The target is the ribosomal subunit interface protein from Gammaproteobacteria.

Target sequence: MHIEIQSRDQPLDTALRAHIERRLGFALGRFSNRINRVEVTLSNLNGPRGGVDQHCQIRVAAGRLPTLVVEETAAELGAAIDRAVDRCGRNLARQVSRERNFSRDAWPVGDASSI

Starting nanobody, numbered sequentially along the chain: DVQLVESGGGLVQAGGSLRLSCAASGFDSYFLISYWGRQAPGKGREWVSGIKDDDGSTAYASSVKGRFTISRDNAKNTLYLQMNNLKPEDTALYYCVKRVMTLDPVTQDPGIKDYWGQGTQVTVSS

A model of the two together, with the target as the first chain:
């Protein structure tokens, strides 16, 4: 599983990188055979209330599945990261499950075992 | 957005051949099943042939088996239907359907959606 991490508004220290990689490994590791690339982008956003929100975007490319894009904001960067990673894990699991269920469903005519 | 465009229809004499094409546009690595249907004047829609995008397995309606061949060119994102030994009863509007997995833009929840082409007319004269 190839992970790229980009931080746009602040340096990416070694501890934060290790945390992100560990969290992604836990959330996505069971799908590692299918995952081509995970891209993490960290940035700052101006919040609606005038403060600075921390933003985490994660893009997951997994074979022929649609590219998964998850975005989270929070006052603290660790919270934005953790929520984004957890959503990636759940949503990728749902894609894999839907793909399997569809493959079993669908032969409309001409093969009784498929109908 | 996915767009499906059928072509290759026309007028042909009985016993003749046509090849239909269905070109998909948009990035479409999400296709799960592709199939051809047809609708004769005054009749309901009839499923003709399908191909699964994952393993390439195919199926055919009994009325066309042995005469029609479905295929796909992945490099061109194009579905084909080779029709041989055409009969007047094959006269119909032929349309392609592609079933895809989609993601909700907000939740990223997976869903299934069918896309339909407008169809191409095949007319077989006796």
């Amino acid at each position: 599983m190839h992970i790229e991490i980009q931080s746009r508004d602040q340096p990416l220290d070694t501890a934060l990188r290790a945390h992100i990689e560990r969290r992604l490994g836990f959330a996505l590791g069971r799908f590692s055979n299918r995952i081509n690339r995970v891209e993490v982008t960290l940035s700052n956003l101006n919040g609606p209330r005038g403060g600075v929100d921390q933003h985490c975007q994660i893009r997951v490319a997994a074979g022929r599945l649609p590219t998964l894009v998850v975005e989270e904001t929070a006052a603290e960067l660790g919270a934005a990261i953790d929520r984004a990673v957890d959503r990636c894990g759940r949503n990728l699991a749902r894609q894999v499950s839907r793909e399997r269920n569809f493959s079993r469903d669908a032969w409309p005519v001409g093969d009784a075992s498929s109908i | 957005d996915v767009q499906l465009v059928e072509s290759g229809g026309g007028l042909v004499q009985a016993g003749g051949s046509l090849r239909l094409s269905c070109a998909a546009s948009g990035f479409d690595s999400y296709f799960l099943i592709s199939y051809w249907g047809r609708q004769a004047p005054g009749k309901g829609r009839e499923w003709v042939s399908g191909i699964k995008d994952d393993d390439g397995s195919t199926a055919y309606a009994s009325s066309v088996k042995g005469r029609f061949t479905i295929s796909r060119d992945n490099a061109k994102n194009t579905l084909y239907l080779q029709m041989n030994n055409l009969k007047p009863e094959d006269t119909a509007l032929y349309y392609c359907v592609k079933r895809v997995m989609t993601l909700d833009p907000v939740t990223q929840d997976p869903g299934i959606k069918d896309y339909w082409g407008q169809g191409t007319q095949v007319t077989v004269s006796s």

All structures and outcomes here are computational predictions, not experimental measurements.

## Design 1: I33A, Q108N, D109E

In the starting binder, Ile33 of CDR1 lies against the target's Phe102 and Trp107. In CDR3, Gln108 contacts target Leu68 and hydrogen-bonds to the Val69 backbone, while Asp109 pairs with target Arg94. The three substitutions together are predicted to strengthen binding, and this becomes the working design.

Ala33 retains only the Trp107 contact and Asn108 only the Leu68 contact, but Glu109 forms salt bridges with both Arg94 and Arg98. Its longer acidic side chain may suit this basic stretch of helix, although its contribution is not isolated.

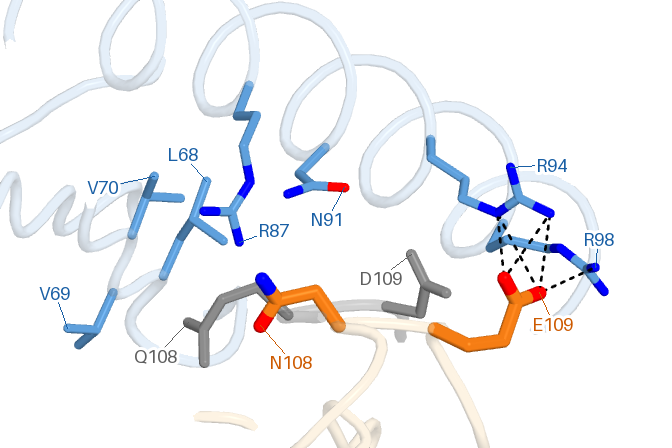
Q108N and D109E near target Leu68, Val69, Arg94 and Arg98, with old side chains in gray, new ones in orange and target residues in blue. Here and below, any dashes link polar atoms that lie close in one sampled model; the text goes by what most predictions agree on, which may be fewer bonds.

## Design 2: I112Y

Binder Ile112, in CDR3, touches target Phe102. The calculation disfavors tyrosine here, so the working design stands.

Tyr112 reaches target Arg98 as well as Phe102, while binder Met101 loses its contact with Phe102. The ring may compete with Met101 for that surface, but contacts are also gained elsewhere, and the cause is unclear.

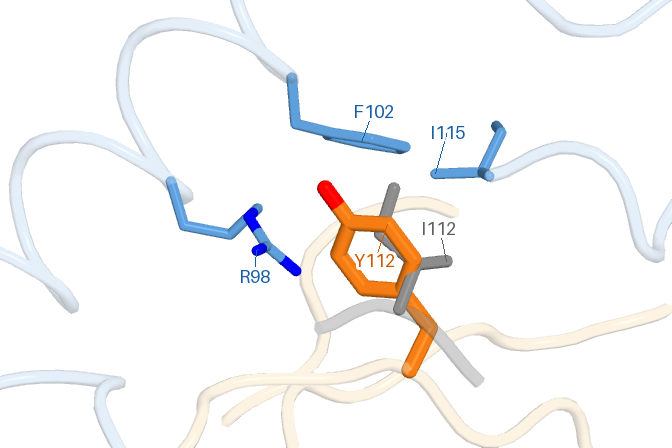
I112Y with target Arg98 and Phe102.

## Design 3: M101F, T107D, I112Y

All three substitutions fall in CDR3. Met101 lies between the target's loop residues Leu65 and Pro66 and its helix residues Gln95, Glu99 and Phe102. Binder Thr107 has no consistent partner, and Ile112 touches target Phe102. The combination is favored by the calculation and is carried forward.

Phe101 keeps all of methionine's partners, Tyr112 contacts Phe102, and Asp107 makes no lasting contact. Binder Arg99 gains a hydrogen bond to the Phe102 backbone. A rigid ring at 101 plausibly fills the space between loop and helix better. Since I112Y alone was disfavored, the gain probably depends on one or both of the accompanying substitutions.

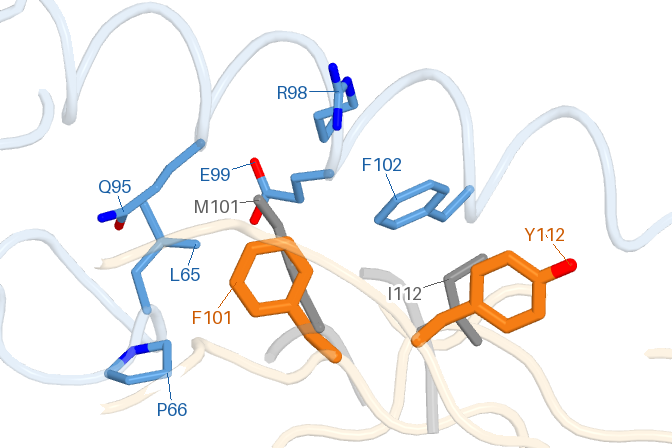
M101F and I112Y with target Leu65, Pro66, Gln95, Glu99 and Phe102.

## Design 4: Y30I, L32I, A59F

In CDR1, Tyr30 rests against target Arg64, Leu65 and Glu99, hydrogen-bonding to the last, and Leu32 meets target Phe102 and Ser103. Ala59 of CDR2 only grazes target Trp107, Ser113 and Ser114. Predicted binding weakens sharply, and the substitutions are dropped.

No reliable complex emerges. Isoleucine cannot make Tyr30's side-chain hydrogen bond, but altered branching at 32 or added bulk at 59 could also be responsible.

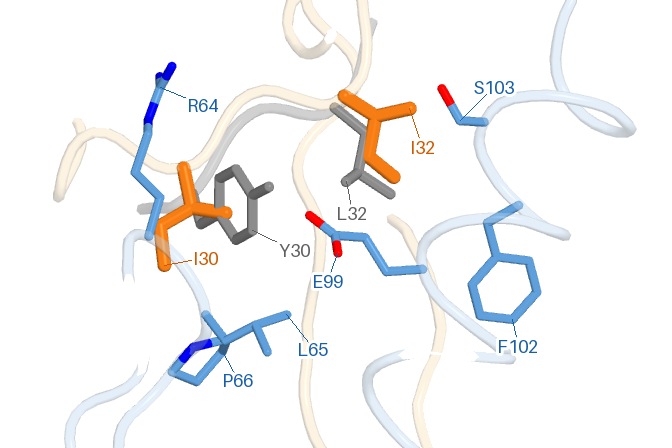
Y30I and L32I with target Arg64, Leu65, Glu99, Phe102 and Ser103.

## Design 5: F101L

Binder Phe101 spans target Leu65, Pro66, Gln95, Glu99 and Phe102. Leucine in its place is strongly disfavored by the calculation, and phenylalanine stays.

The binder can no longer be placed with confidence. Hydrophobicity alone thus seems insufficient: short, branched leucine may lack the reach that lets both phenylalanine and methionine bridge loop and helix.

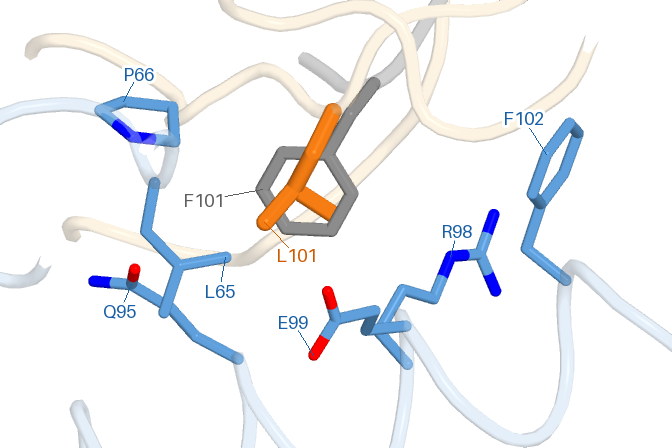
F101L with target Leu65, Pro66, Gln95, Glu99 and Phe102.

## Design 6: K52Y

Lys52 of CDR2 contacts target Ser103 and Trp107 and hydrogen-bonds to the Ser103 backbone. The substitution is predicted to weaken binding greatly and is not kept.

The binder settles in a different position, with Tyr52 against target Ser103 and Arg104, lacking both the hydrogen bond and the Trp107 contact. A flexible amine can probably reach the backbone carbonyl near the helix end in a way that a stiff ring cannot.

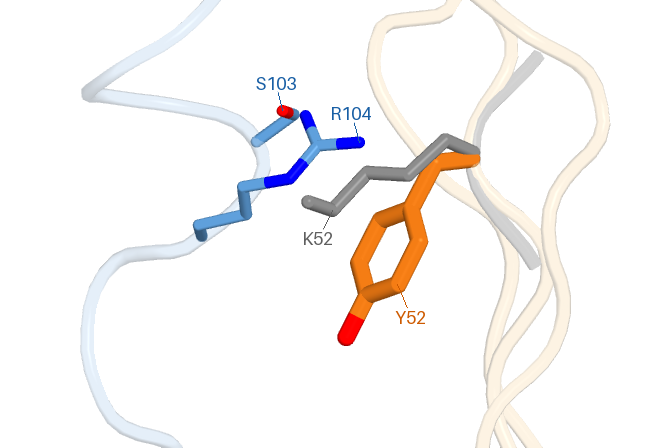
K52Y with target Ser103 and Arg104, the old binder superimposed on the new pose.

## Design 7: D54L, A59Q, L103Y

In CDR2, Asp54 brushes target Ser103, and Ala59 sits loosely by target Trp107, Ser113 and Ser114. Leu103 of CDR3 fits against target Pro66 and Gln95. The calculation strongly disfavors this set, leaving the working design unchanged.

The predicted arrangement is too uncertain to yield contacts. Tyrosine may be too large for the space beside Pro66, though the CDR2 substitutions cannot be excluded.

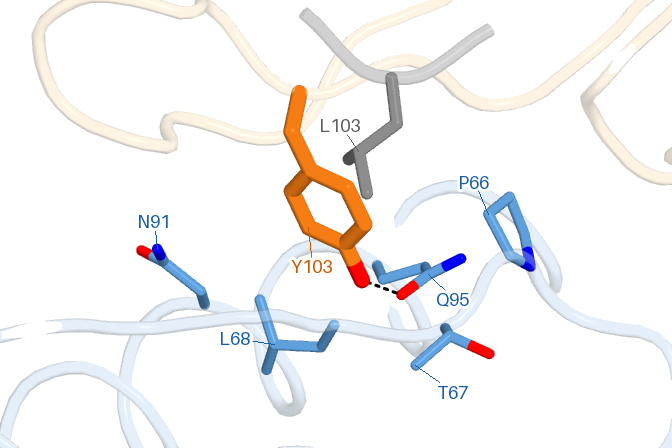
L103Y with target Pro66, Leu68 and Gln95.

## Design 8: K52H, D53N, Y112P

Binder Lys52 engages the target's Ser103 backbone and Trp107, Asp53 lies marginally against target Arg64, and Tyr112 contacts target Phe102. A large loss of binding is predicted, so none of the three is retained.

There is no dependable structure to inspect. Histidine lacks lysine's reach, asparagine removes a negative charge near Arg64, and proline constrains the CDR3 backbone; any of these could matter.

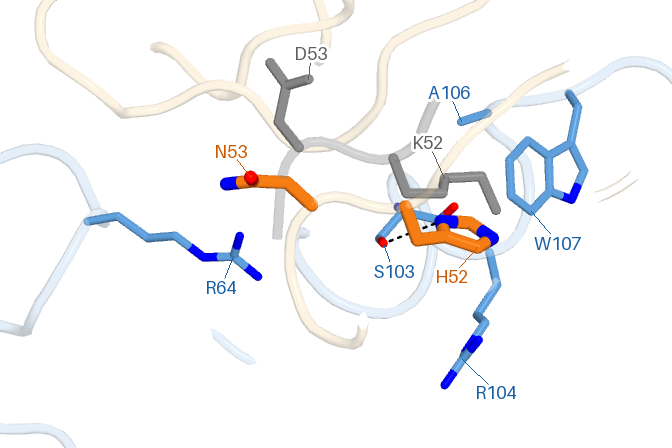
K52H and D53N with target Arg64, Ser103 and Trp107.

## Design 9: G50N, D54Y, S57I

These CDR2 positions are peripheral: Gly50 skims target Trp107, Asp54 skims target Ser103, and Ser57 has no regular partner. The design is heavily disfavored by the calculation and set aside.

Its binding mode is unresolved, and the sparse original contacts do not explain the loss. Larger side chains might crowd the target or distort CDR2.

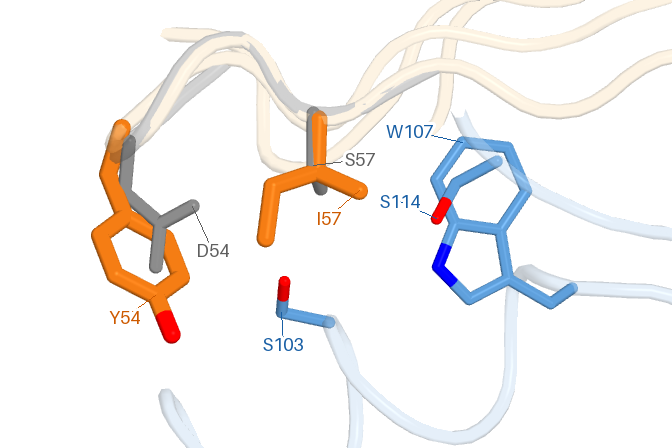
D54Y and S57I near target Ser103, Trp107 and Ser114, the variant superimposed on the earlier design's pose.

## Design 10: N108S

In the working design, binder Asn108 contacts target Leu68 and now hydrogen-bonds to the backbone of Val69, on a target strand. Serine is predicted to weaken binding severely, and Asn108 remains.

No convincing complex is obtained. Both glutamine and asparagine can reach this backbone with their amides, whereas serine may be too short.

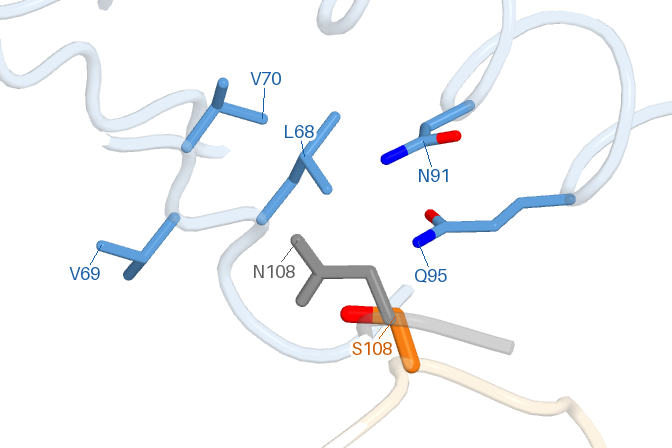
N108S with target Leu68, Val69 and Val70.

## Design 11: V100A

Binder Val100 sits in CDR3 between Arg99 and Phe101, with no persistent target contact. The calculation favors alanine, and the variant becomes the working design.

Ala100 makes no lasting contact either, so the contacts do not account for the gain. Removing a β-branched side chain may help the loop position its neighbors.

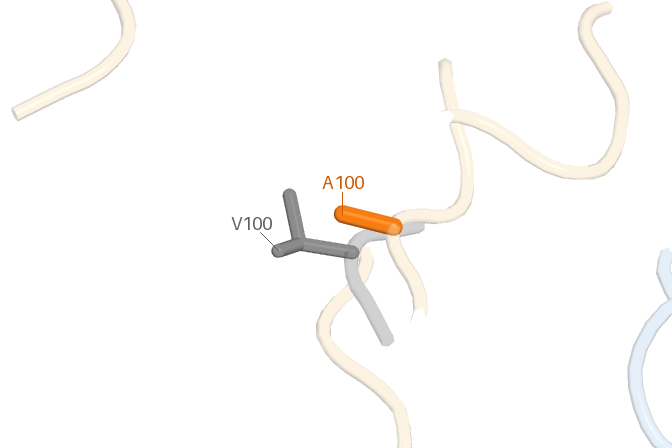
V100A, with no target residue close enough to be drawn.

## Design 12: L103N, P110N, Y112H

In CDR3, Leu103 meets target Pro66 and Gln95, Pro110 lies along target Arg94, Gln95 and Arg98, and Tyr112 touches target Phe102. Binding is predicted to become much weaker, and the working design is unaltered.

The prediction does not settle on a trustworthy interface. The more polar side chains probably cover these surfaces less well, and losing proline may loosen the loop, but the effects cannot be separated.

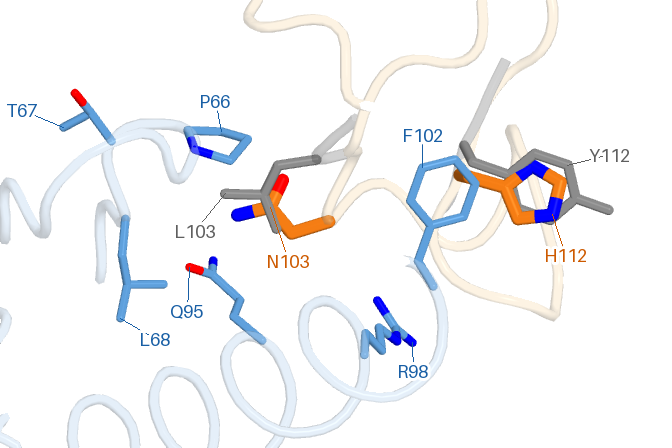
L103N and Y112H with target Pro66, Gln95, Arg98 and Phe102.

## Design 13: A33I, F101M, E109D

Three binder positions return to their starting residues. Ala33 lightly contacts target Ser103, Ala106 and Trp107, Phe101 bridges the target's loop and helix, and Glu109 pairs with target Arg94. The reversions are strongly disfavored by the calculation and are discarded.

The binder's placement becomes uncertain, although all three residues were accommodated at the start. Their effects therefore seem to depend on the other substitutions accumulated since.

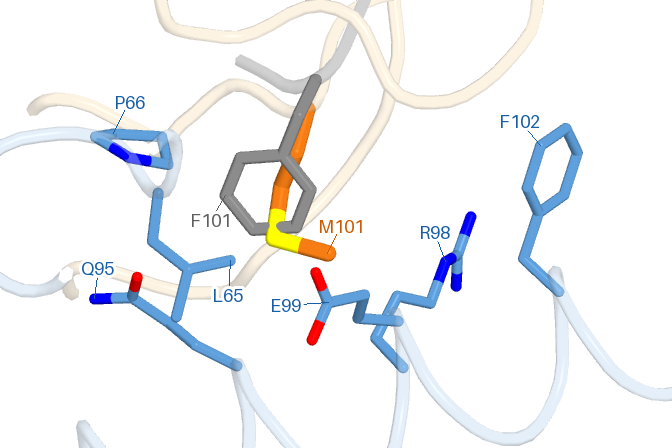
F101M with target Leu65, Pro66, Gln95, Glu99 and Phe102.

## Design 14: F31G, L32I, Y35N

In CDR1, Phe31 just reaches target Arg64, Leu32 contacts target Phe102 and Ser103, and Tyr35 lies against target Trp107. These substitutions are predicted to weaken binding substantially and are not adopted.

The complex cannot be modelled reliably. Losing two aromatic rings may both destabilize CDR1 and uncover Trp107. L32I also appeared in design 4, but is never tested alone.

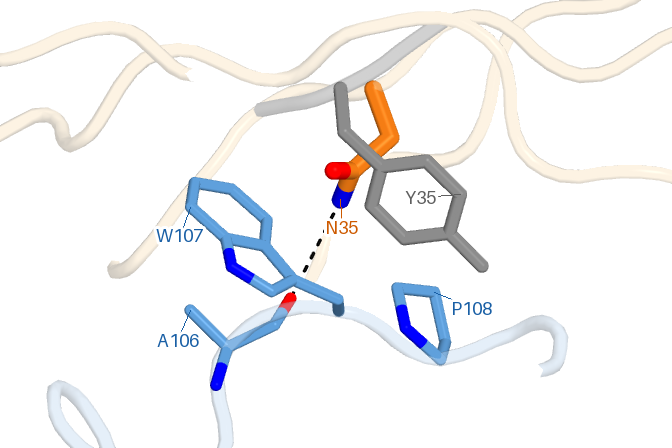
Y35N with target Ala106, Trp107 and Pro108.

## Design 15: A33I, F101Y, Y112I

Binder Ala33 lies lightly against target Ser103, Ala106 and Trp107. Phe101 sits between target Leu65, Pro66 and the helix, and Tyr112 contacts target Phe102. The calculation disfavors the combination by a wide margin, so the working design is retained.

The binder moves on the target. Tyr101 adds an Arg98 contact and a hydrogen bond to the Gln95 backbone, Ile33 meets Trp107 and Pro108, and Ile112 keeps Phe102. However, binder Leu32 loses Ser103, Tyr35 loses Trp107, and Lys52 loses its backbone hydrogen bond. Extra bulk at 33 or 101 may displace the binder, costing more than the new contacts supply.

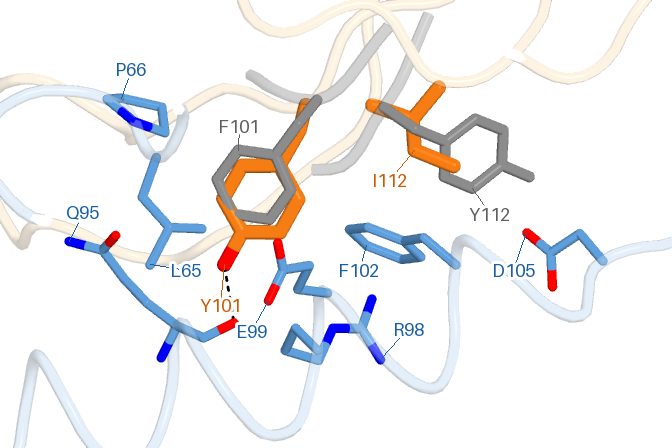
F101Y and Y112I with target Leu65, Pro66, Gln95, Arg98 and Phe102.

## The resulting binder

The best overall is design 11, which carries I33A, V100A, M101F, T107D, Q108N, D109E and I112Y. Its interface is confidently modelled, and it is predicted to bind far more strongly than the starting nanobody.

Final sequence: DVQLVESGGGLVQAGGSLRLSCAASGFDSYFLASYWGRQAPGKGREWVSGIKDDDGSTAYASSVKGRFTISRDNAKNTLYLQMNNLKPEDTALYYCVKRAFTLDPVDNEPGYKDYWGQGTQVTVSS

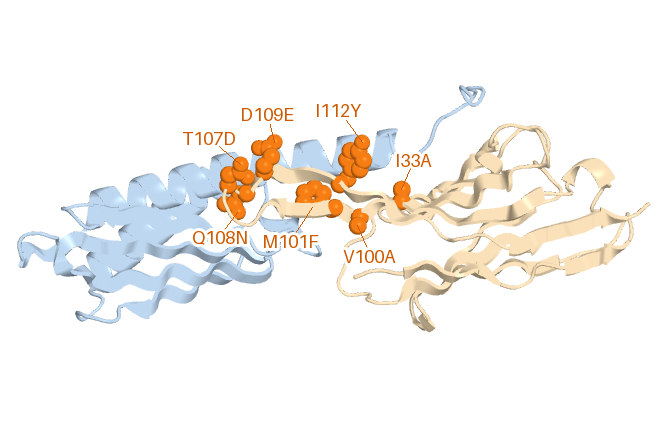
The final complex, with the target in pale blue, the binder in pale orange and side chains that differ from the start as orange spheres.

## What the target asks of a binder

Single substitutions give the clearest guidance. The predictions favor phenylalanine over leucine at binder position 101, between target Leu65, Pro66 and the helix bearing Phe102. They also favor lysine at 52 for the Ser103 backbone, an amide at 108 for the Val69 backbone, and a small residue at 100.

Other preferences are less certain, resting on combined substitutions and modelled contacts. Acidic binder residues at 53 and 109 complement target Arg64 and Arg94, while binder Tyr30 and Arg99 hydrogen-bond to target Glu99 and the Phe102 backbone, respectively. Binder Leu103 and Pro110 flank target Gln95, Leu32 and Tyr112 cover target Phe102, and Tyr35 and framework Trp47 cover target Trp107, with a small Ala33 nearby. Tyr112 is favored only in combination.

The predictions argue against shortening the side chains at 101 or 108, placing a ring at 52, enlarging several peripheral CDR2 residues at once, or making the nonpolar CDR3 contacts polar together. Added contacts appear to be of little value when they disturb those already in place.